Researcher: The target is the RNA-binding protein Hfq from Microvirga: MSAQSISTLQDTFLKHLRDNRGEVTIFLANGIRLQGQIKSFDNFTVQLVRGNGTQIVYKHAISAIHPVEPVELTDPASLG

The starting antibody Fv, numbered sequentially along each chain, is: VH: EVTLKESGPALVKPTQTLTLTCTFSGFSLSTRSYSVGWIRQPPGKALEWLANIYSSDLKFYNPSLKNRLTISKDTSKNQVVLTMTNMDPVDTATYYCARDSELAFDVWGQGTMVTVSS VL: DIQMTQSPSSLSASVGDRVTITCLASEDILDELAWYQQKPGKAPKLLIYAADKLQSGVPSRFSGSGSGTDYTLTISSLQPEDFATYYCQQGFSFPLTFGGGTKVEIK

Structure prediction before any mutation:
């Protein structure tokens, strides 16, 4: 099976949050909690926007992401 | 209407473990990304944050209390429980539970006074 | 840990006065600041969240301002029911921390 034919659960989650434009809380490993919307992301970073500000958050610094409203994820394999 | 109410003993002896229960209504920890926190206030003094628990079961504790705290939840009963070990007279305070909207503690219980005395 | 320094610790003012309370964070908290009012014998009540946003049901004479490390609560025209202690609180970084409080007395 090619790795390119299966999206990761993380990518599916981030795509949903970005496309839904819902508010999220990002918990960092150092105890900071950031509020905002996910505007974009790549393999290493997440762009978080709030009001007039934007932040680039490195994925390796993230311990958890909470949407304000619960999100039910679709199995990445089923997204084709 | 969102409400929270603290329950537990009014008097605890030094070295004993305090168990406090926060019973809430008007929201749930099973269907929304809410958090419940515990805050205490010694008589005549400032507010001190103790712990938070999220609907995801993510937990945070005040490190100044040297791992004396344990927070848990029972989503089917709409309850959050705080235990605090090795109580000392300096822990005498009013203990509040409150809902954290992720921006602020927007709804508070009335508080319960806990006196630690031999 | 982020320390919150609140000033003054107490003040006396007359009904109708403009009252200003300040809160300094030991590092940038990115507007993650709340203000609470606490009357004697009662639980705190949220007034302002996200530095400048008024909680539903709170009179418009209350306002918040500031950014970075410096934040201010203003009561534009003090009323007799505003006798209380006021607390700031940062929500940016765990552990969550409160200021030491400001006791406002009506004179």
């Amino acid at each position: 099976m090619s790795a390119q034919s299966i999206s990761t659960l993380q990518d599916t989650f981030l795509k949903h949050l970005r496309d839904n434009r819902g508010e999220v809380t990002i918990f960092l490993a150092n105890g900071i909690r950031l509020q905002g919307q996910i505007k974009s992301f790549d393999n290493f970073t997440v762009q978080l926007v709030r009001g007039n500000g934007t932040q680039i958050v490195y994925k390796h610094a993230i311990s958890a992401i909470h949407p304000v409203e619960p999100v039910e994820l679709t199995d990445p394999a089923s997204l084709g | 209407e969102v409400t929270l109410k603290e329950s537990g003993p009014a008097l605890v002896k030094p070295t004993q473990t305090l168990t406090l229960t926060c019973t809430f209504s008007g929201f749930s920890l099973s269907t929304r990304s809410y958090s419940v926190g515990w805050i205490r206030q010694p008589p005549g003094k400032a507010l001190e944050w103790l712990a938070n628990i999220y609907s995801s079961d993510l937990k945070f504790y005040n490190p100044s209390l040297k791992n004396r705290l344990t927070i848990s939840k029972d989503t089917s009963k709409n309850q959050v429980v705080l235990t605090m070990t090795n109580m000392d007279p300096v822990d005498t305070a009013t203990y509040y539970c409150a809902r954290d909207s992720e921006l602020a503690f927007d709804v508070w219980g009335q508080g319960t006074m806990v006196t630690v005395s031999s | 840990d982020i320390q919150m320094t609140q000033s003054p610790s107490s003040l006396s003012a007359s009904v109708g006065d403009r009252v200003t309370i300040t809160c300094l964070a030991s590092e940038d908290i990115l507007d993650e600041l709340a203000w609470y009012q606490q009357k004697p014998g009662k639980a705190p009540k949220l007034l302002i969240y996200a530095a400048d946003k008024l909680q539903s049901g709170v009179p418009s004479r209350f306002s918040g301002s500031g950014s970075g490390t410096d934040y201010t609560l203003t009561i534009s025209s003090l009323q007799p029911e505003d006798f209380a202690t006021y607390y700031c609180q940062q929500g940016f970084s765990f552990p969550l921390t409160f200021g030491g409080g400001t006791k406002v007395e009506i004179k």

Modeller: All structures and binding effects here are computed predictions rather than measurements.

Researcher: What is the expected binding outcome of light F92E/S93Q against the starting baseline?

Modeller: Likely impaired. Light F92 rests against target I32 and L34 and pairs its backbone with target R33, while light S93 also contacts I32. The mutant has no reliable pose, but polar replacements plausibly suit this hydrophobic patch poorly.

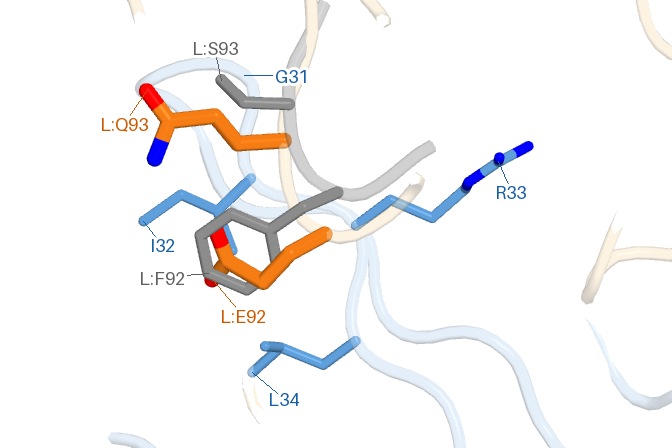
Light F92E/S93Q, with old side chains gray, new ones orange, and target I32, R33 and L34 blue. Throughout, dashed lines are the polar contacts of just the one model drawn; some don't hold up in repeat predictions, and the text doesn't count them.

Researcher: Is binding gained or reduced with heavy S56Q/L58N plus light G91D?

Modeller: Greatly reduced, in the prediction. Originally, heavy S56 hydrogen-bonds to target H66, heavy L58 covers target F27 and H66, and the light G91 backbone bonds to target R33. The new contacts are uncertain. Asparagine may sacrifice hydrophobic packing, and aspartate may not fit where glycine sits.

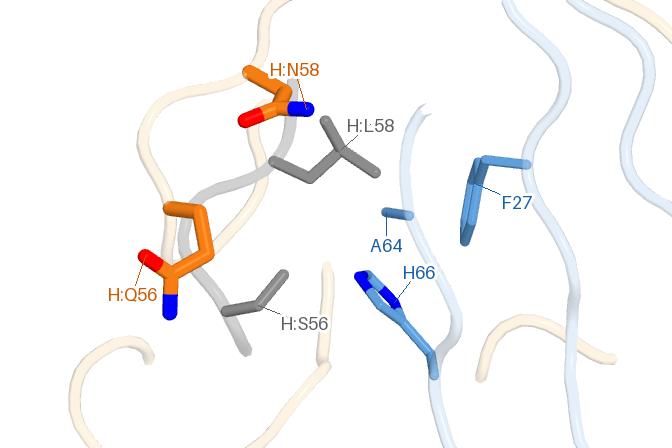
Heavy S56Q/L58N beside target F27, A64 and H66.

Researcher: What does heavy F60V plus light L30W/E32L do to affinity?

Modeller: It sharply lowers predicted affinity. In the baseline, heavy F60 meets target F27, while target R50 is held by the light L30 backbone and a salt bridge from light E32. The mutant cannot be placed confidently, but leucine cannot form that bridge, and valine has less reach than phenylalanine.

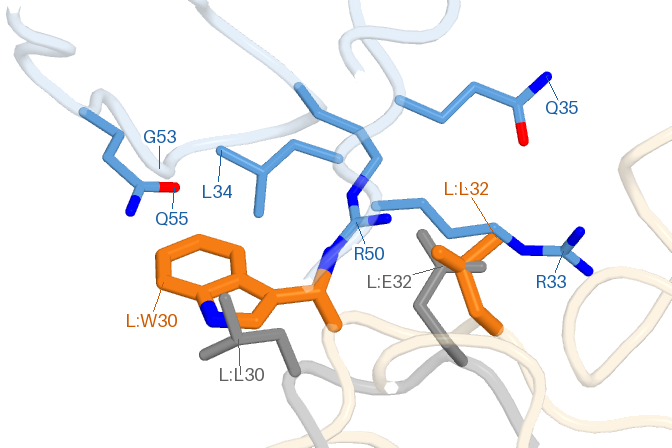
Light L30W/E32L near target Q35, R50 and Q55.

Researcher: Weaker or stronger with heavy T31M/E102S plus light L96K?

Modeller: Much weaker, as modelled, with no dependable pose. Baseline heavy E102 hydrogen-bonds to target T25 and, through its backbone, Q35. Heavy T31 and light L96 only graze target P70 and R33, respectively. Serine may fall short of T25, and lysine may repel R33.

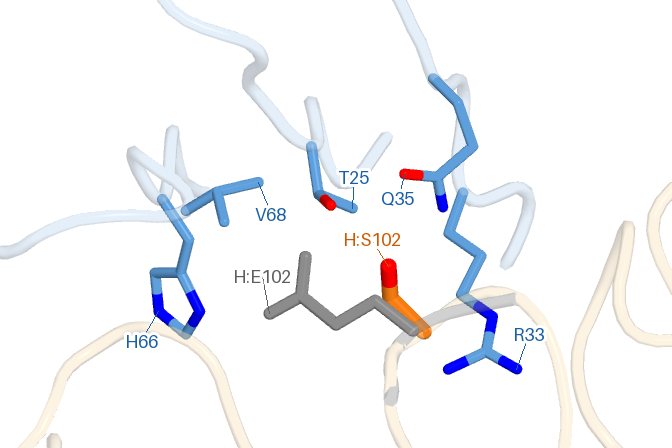
Heavy E102S, overlaid on the baseline pose, near target T25 and Q35.

Researcher: Tighter or looser after heavy L58I plus light F92Y/S93D?

Modeller: Far looser, by prediction. These mutations alter heavy-chain packing against target F27 and H66 and light-chain packing against target I32 and L34. Aspartate beside I32 may be costly, but without a trustworthy pose the cause stays open.

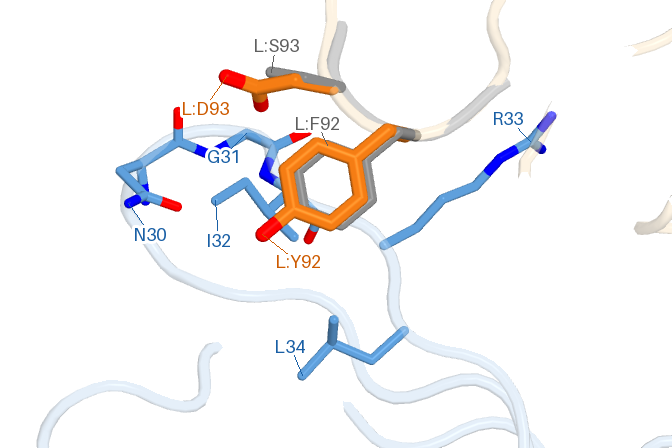
Light F92Y/S93D, overlaid on the baseline pose, beside target I32, R33 and L34.

Researcher: How does heavy S56G plus light F92L look for binding?

Modeller: Promising: predicted binding improves, and this becomes the baseline. Light L92, in CDR-L3, keeps the packing with target I32 and the backbone bond to R33, but leaves L34. Heavy G56 gives up the bond to target H66, and heavy E102 and light L30 lose hydrogen bonds too. Heavy L103 gains contact with target R33, but with so many losses, the contacts do not readily explain the improvement.

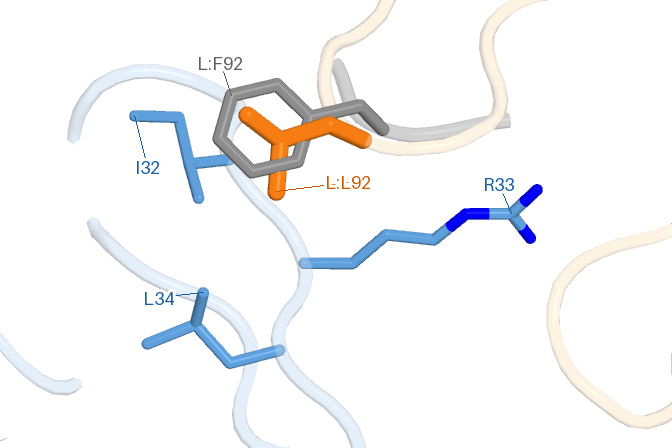
Light F92L beside target I32, R33 and L34.

Researcher: What outcome is expected for heavy D100E/L103F?

Modeller: Likely comparable, so the baseline stays. In CDR-H3, heavy E100 retains aspartate's salt bridge to target R33. Heavy F103 adds target T25 and L34 to the R33 and Q35 that leucine already reaches. Light E32 gains contacts with target Q35 but loses packing against R50, and light L96 loses its packing against target R33. The gains and losses may cancel.

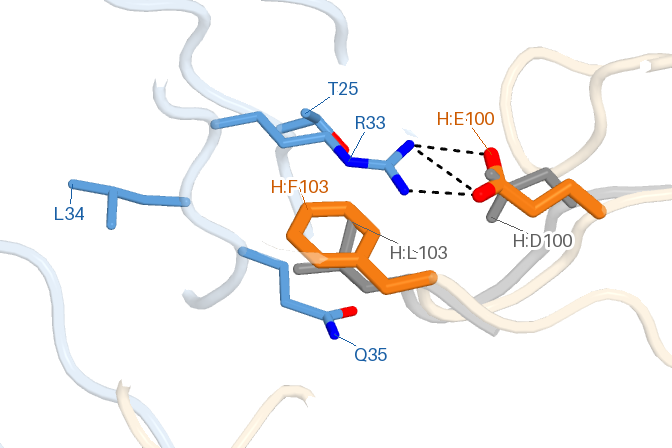
Heavy D100E/L103F with target T25, R33, L34 and Q35.

Researcher: Is binding gained or reduced with heavy R32K/L103Q?

Modeller: Reduced, as computed. Heavy R32 forms a salt bridge with target E69, whereas lysine contacts target H66 instead. Heavy Q103 only brushes target Q35, giving up leucine's packing there and on R33. New contacts from heavy E102 apparently fail to compensate.

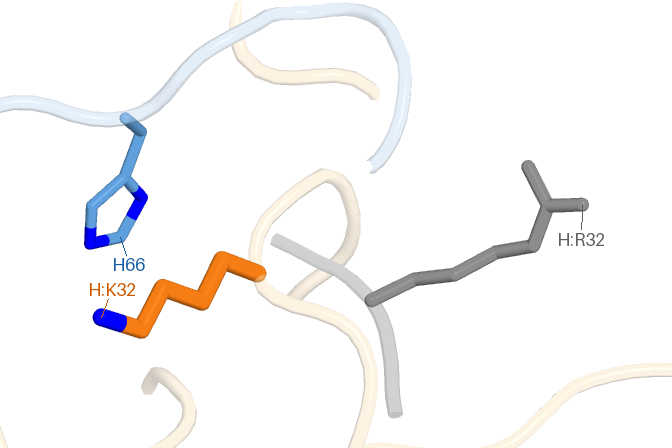
Heavy R32K near target H66, with the baseline overlaid on the mutant pose.

Researcher: What does heavy T31Y plus light L30Y do to affinity?

Modeller: It lowers predicted affinity. Heavy Y31 turns a glancing contact with target P70 into packing, while light Y30 loses leucine's faint touch on target L34 and Q55. Light S93 gains contact with target I32, but the bridge from heavy R32 to target E69 disappears, which may outweigh the added packing.

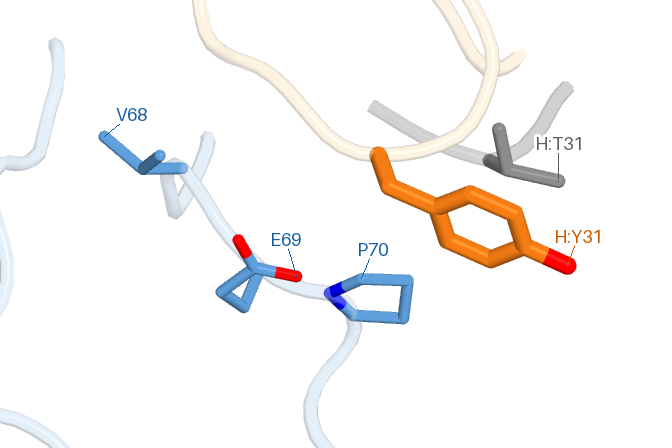
Heavy T31Y beside target V68, E69 and P70.

Researcher: Weaker or stronger with heavy L103F/F105M?

Modeller: Stronger, as modelled, and both mutations join the baseline. Heavy F103 again spreads across target T25, R33, L34 and Q35, and its broad ring plausibly covers these strands better than leucine. Heavy E102 and light E32 gain hydrogen bonds to target Q35. Heavy position 105 has no lasting target contact before or after. Since L103F brings no net gain alongside heavy D100E, either F105M helps indirectly or D100E masks a benefit; neither is isolated.

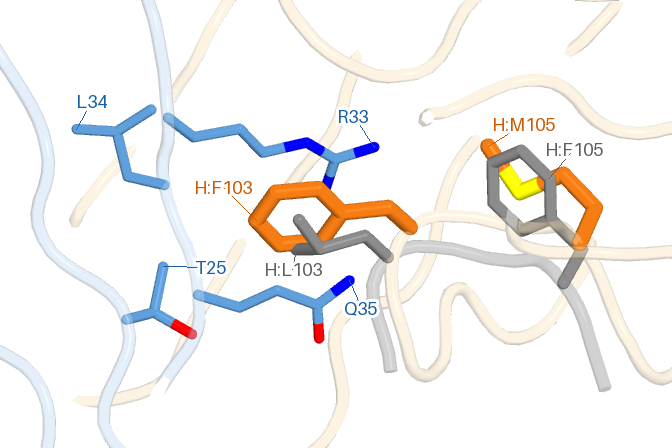
Heavy L103F/F105M with target T25, R33, L34 and Q35.

Researcher: Tighter or looser after heavy S33Y/Y34F/G56S?

Modeller: Tighter, by prediction, making this the baseline. Where heavy S33 contacts only target V68, tyrosine also lies against H66, hydrogen-bonds to it and makes a backbone hydrogen bond with E69. Restored heavy S56 bonds to and presses against target H66. Heavy position 34 makes no steady contact either way. Enclosing the histidine, whose ring offers both packing and hydrogen bonding, may explain the gain.

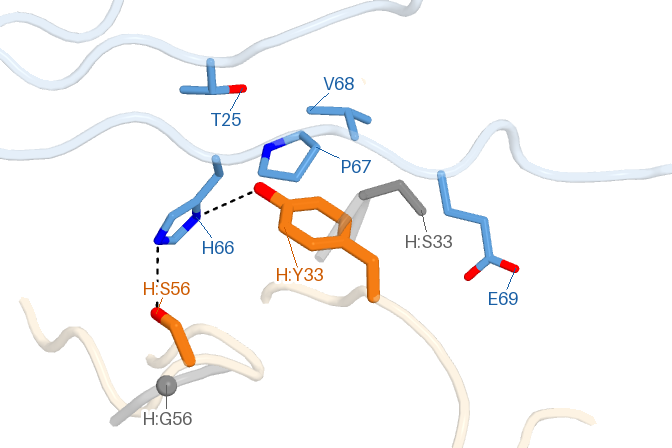
Heavy S33Y/G56S near target H66, V68 and E69, with the earlier binder overlaid on the mutant pose.

Researcher: How does heavy R32K/F60Q look for binding?

Modeller: Poor; computed binding deteriorates. Heavy K32 loses the bridge to target E69 despite keeping the charge, suggesting that arginine's reach or shape matters. Heavy Q60 only skims target F27, where phenylalanine packs, and heavy Y33 loses its hydrogen bond to target H66.

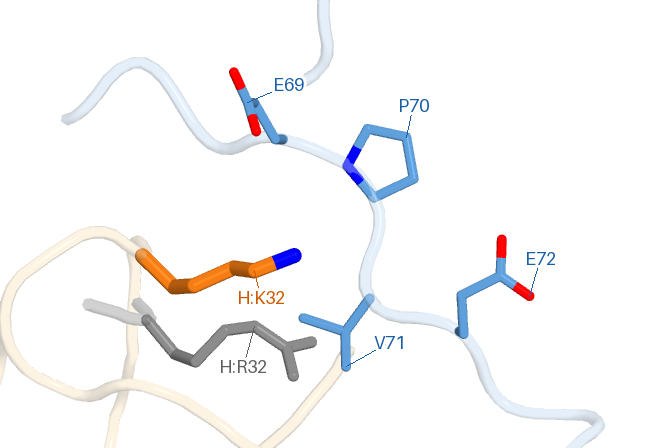
Heavy R32K near target E69, P70, V71 and E72.

Researcher: What is expected of heavy Y54R/L58F?

Modeller: Binding is likely to be severely impaired. Both original CDR-H2 residues lie against target F27 and H66, and heavy Y54 hydrogen-bonds to target R33. No convincing pose emerges. The new arginine may repel R33, and phenylalanine may crowd the site.

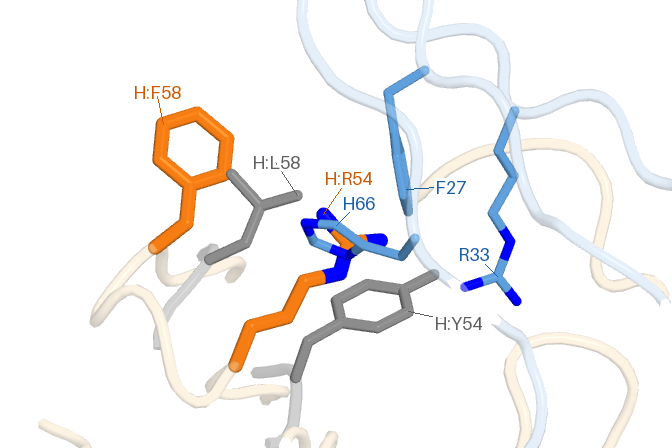
Heavy Y54R/L58F with target F27, R33 and H66.

Researcher: Is binding gained or reduced with heavy R32L/D100S?

Modeller: Greatly reduced, as modelled. Heavy R32 pairs with target E69, and heavy D100 with target R33. The mutant's placement is uncertain, but neutral side chains can form neither salt bridge, a probable reason for the drop.

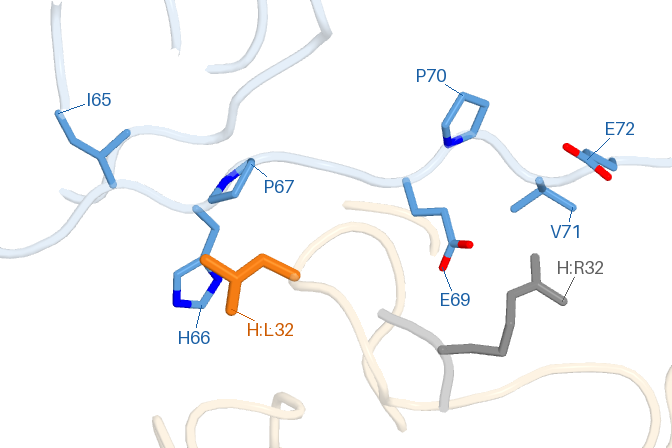
Heavy R32L, overlaid on the baseline pose, near target H66, P67 and E69.

Researcher: What does heavy F103Q plus light E32D do to affinity?

Modeller: It reduces predicted affinity. Heavy Q103 loses all the ring's packing. Light D32, perhaps too short, loses glutamate's bridge to target R50 and scarcely reaches Q35. Heavy E102 gains contacts with target T25 and Q35, but heavy R32 loses its bridge to target E69.

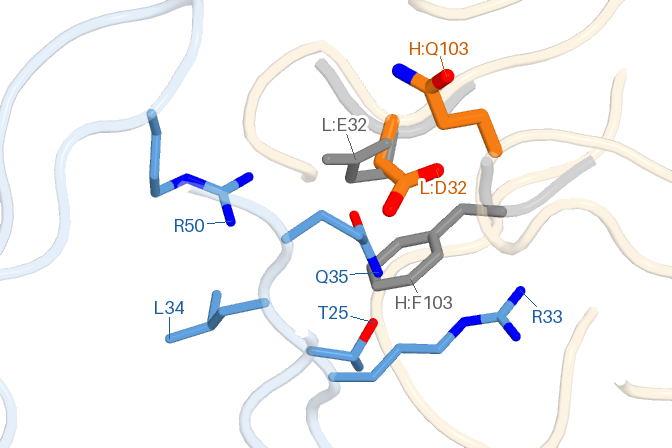
Heavy F103Q and light E32D with target T25, R33, Q35 and R50.

Researcher: Which design is best overall?

Modeller: The one carrying heavy S33Y/Y34F/L103F/F105M and light F92L, with heavy position 56 back to serine. It is predicted to bind far better than the start, with a confidently modelled interface.

Its sequence is: VH: EVTLKESGPALVKPTQTLTLTCTFSGFSLSTRYFSVGWIRQPPGKALEWLANIYSSDLKFYNPSLKNRLTISKDTSKNQVVLTMTNMDPVDTATYYCARDSEFAMDVWGQGTMVTVSS VL: DIQMTQSPSSLSASVGDRVTITCLASEDILDELAWYQQKPGKAPKLLIYAADKLQSGVPSRFSGSGSGTDYTLTISSLQPEDFATYYCQQGLSFPLTFGGGTKVEIK

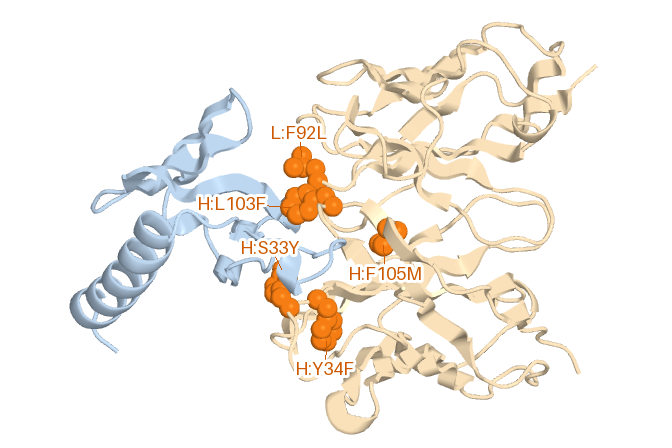
The final complex, with the target pale blue, the binder pale orange and side chains that differ from the start as orange spheres.

Researcher: What does this target want from a binder?

Modeller: The predictions favor hydrophobic and aromatic cover over its strands: heavy Y54, L58 and F60 around target F27, heavy F103 across target T25, R33, L34 and Q35, and light L92 against target I32. At target H66, they favor side chains that both pack and hydrogen-bond, as heavy Y33 and S56 do. The backbones of light G91, L92 and F94 secure target R33 and G31.

They also favor matched charges: heavy R32 with target E69, an acid at heavy 100 with target R33, and light E32 with target R50.

They disfavor mutants that break those pairs, even with lysine for arginine or aspartate for glutamate, that make the hydrophobic positions polar, or that put positive charge near target R33. Because every mutant combines mutations, these preferences for individual positions remain inferences.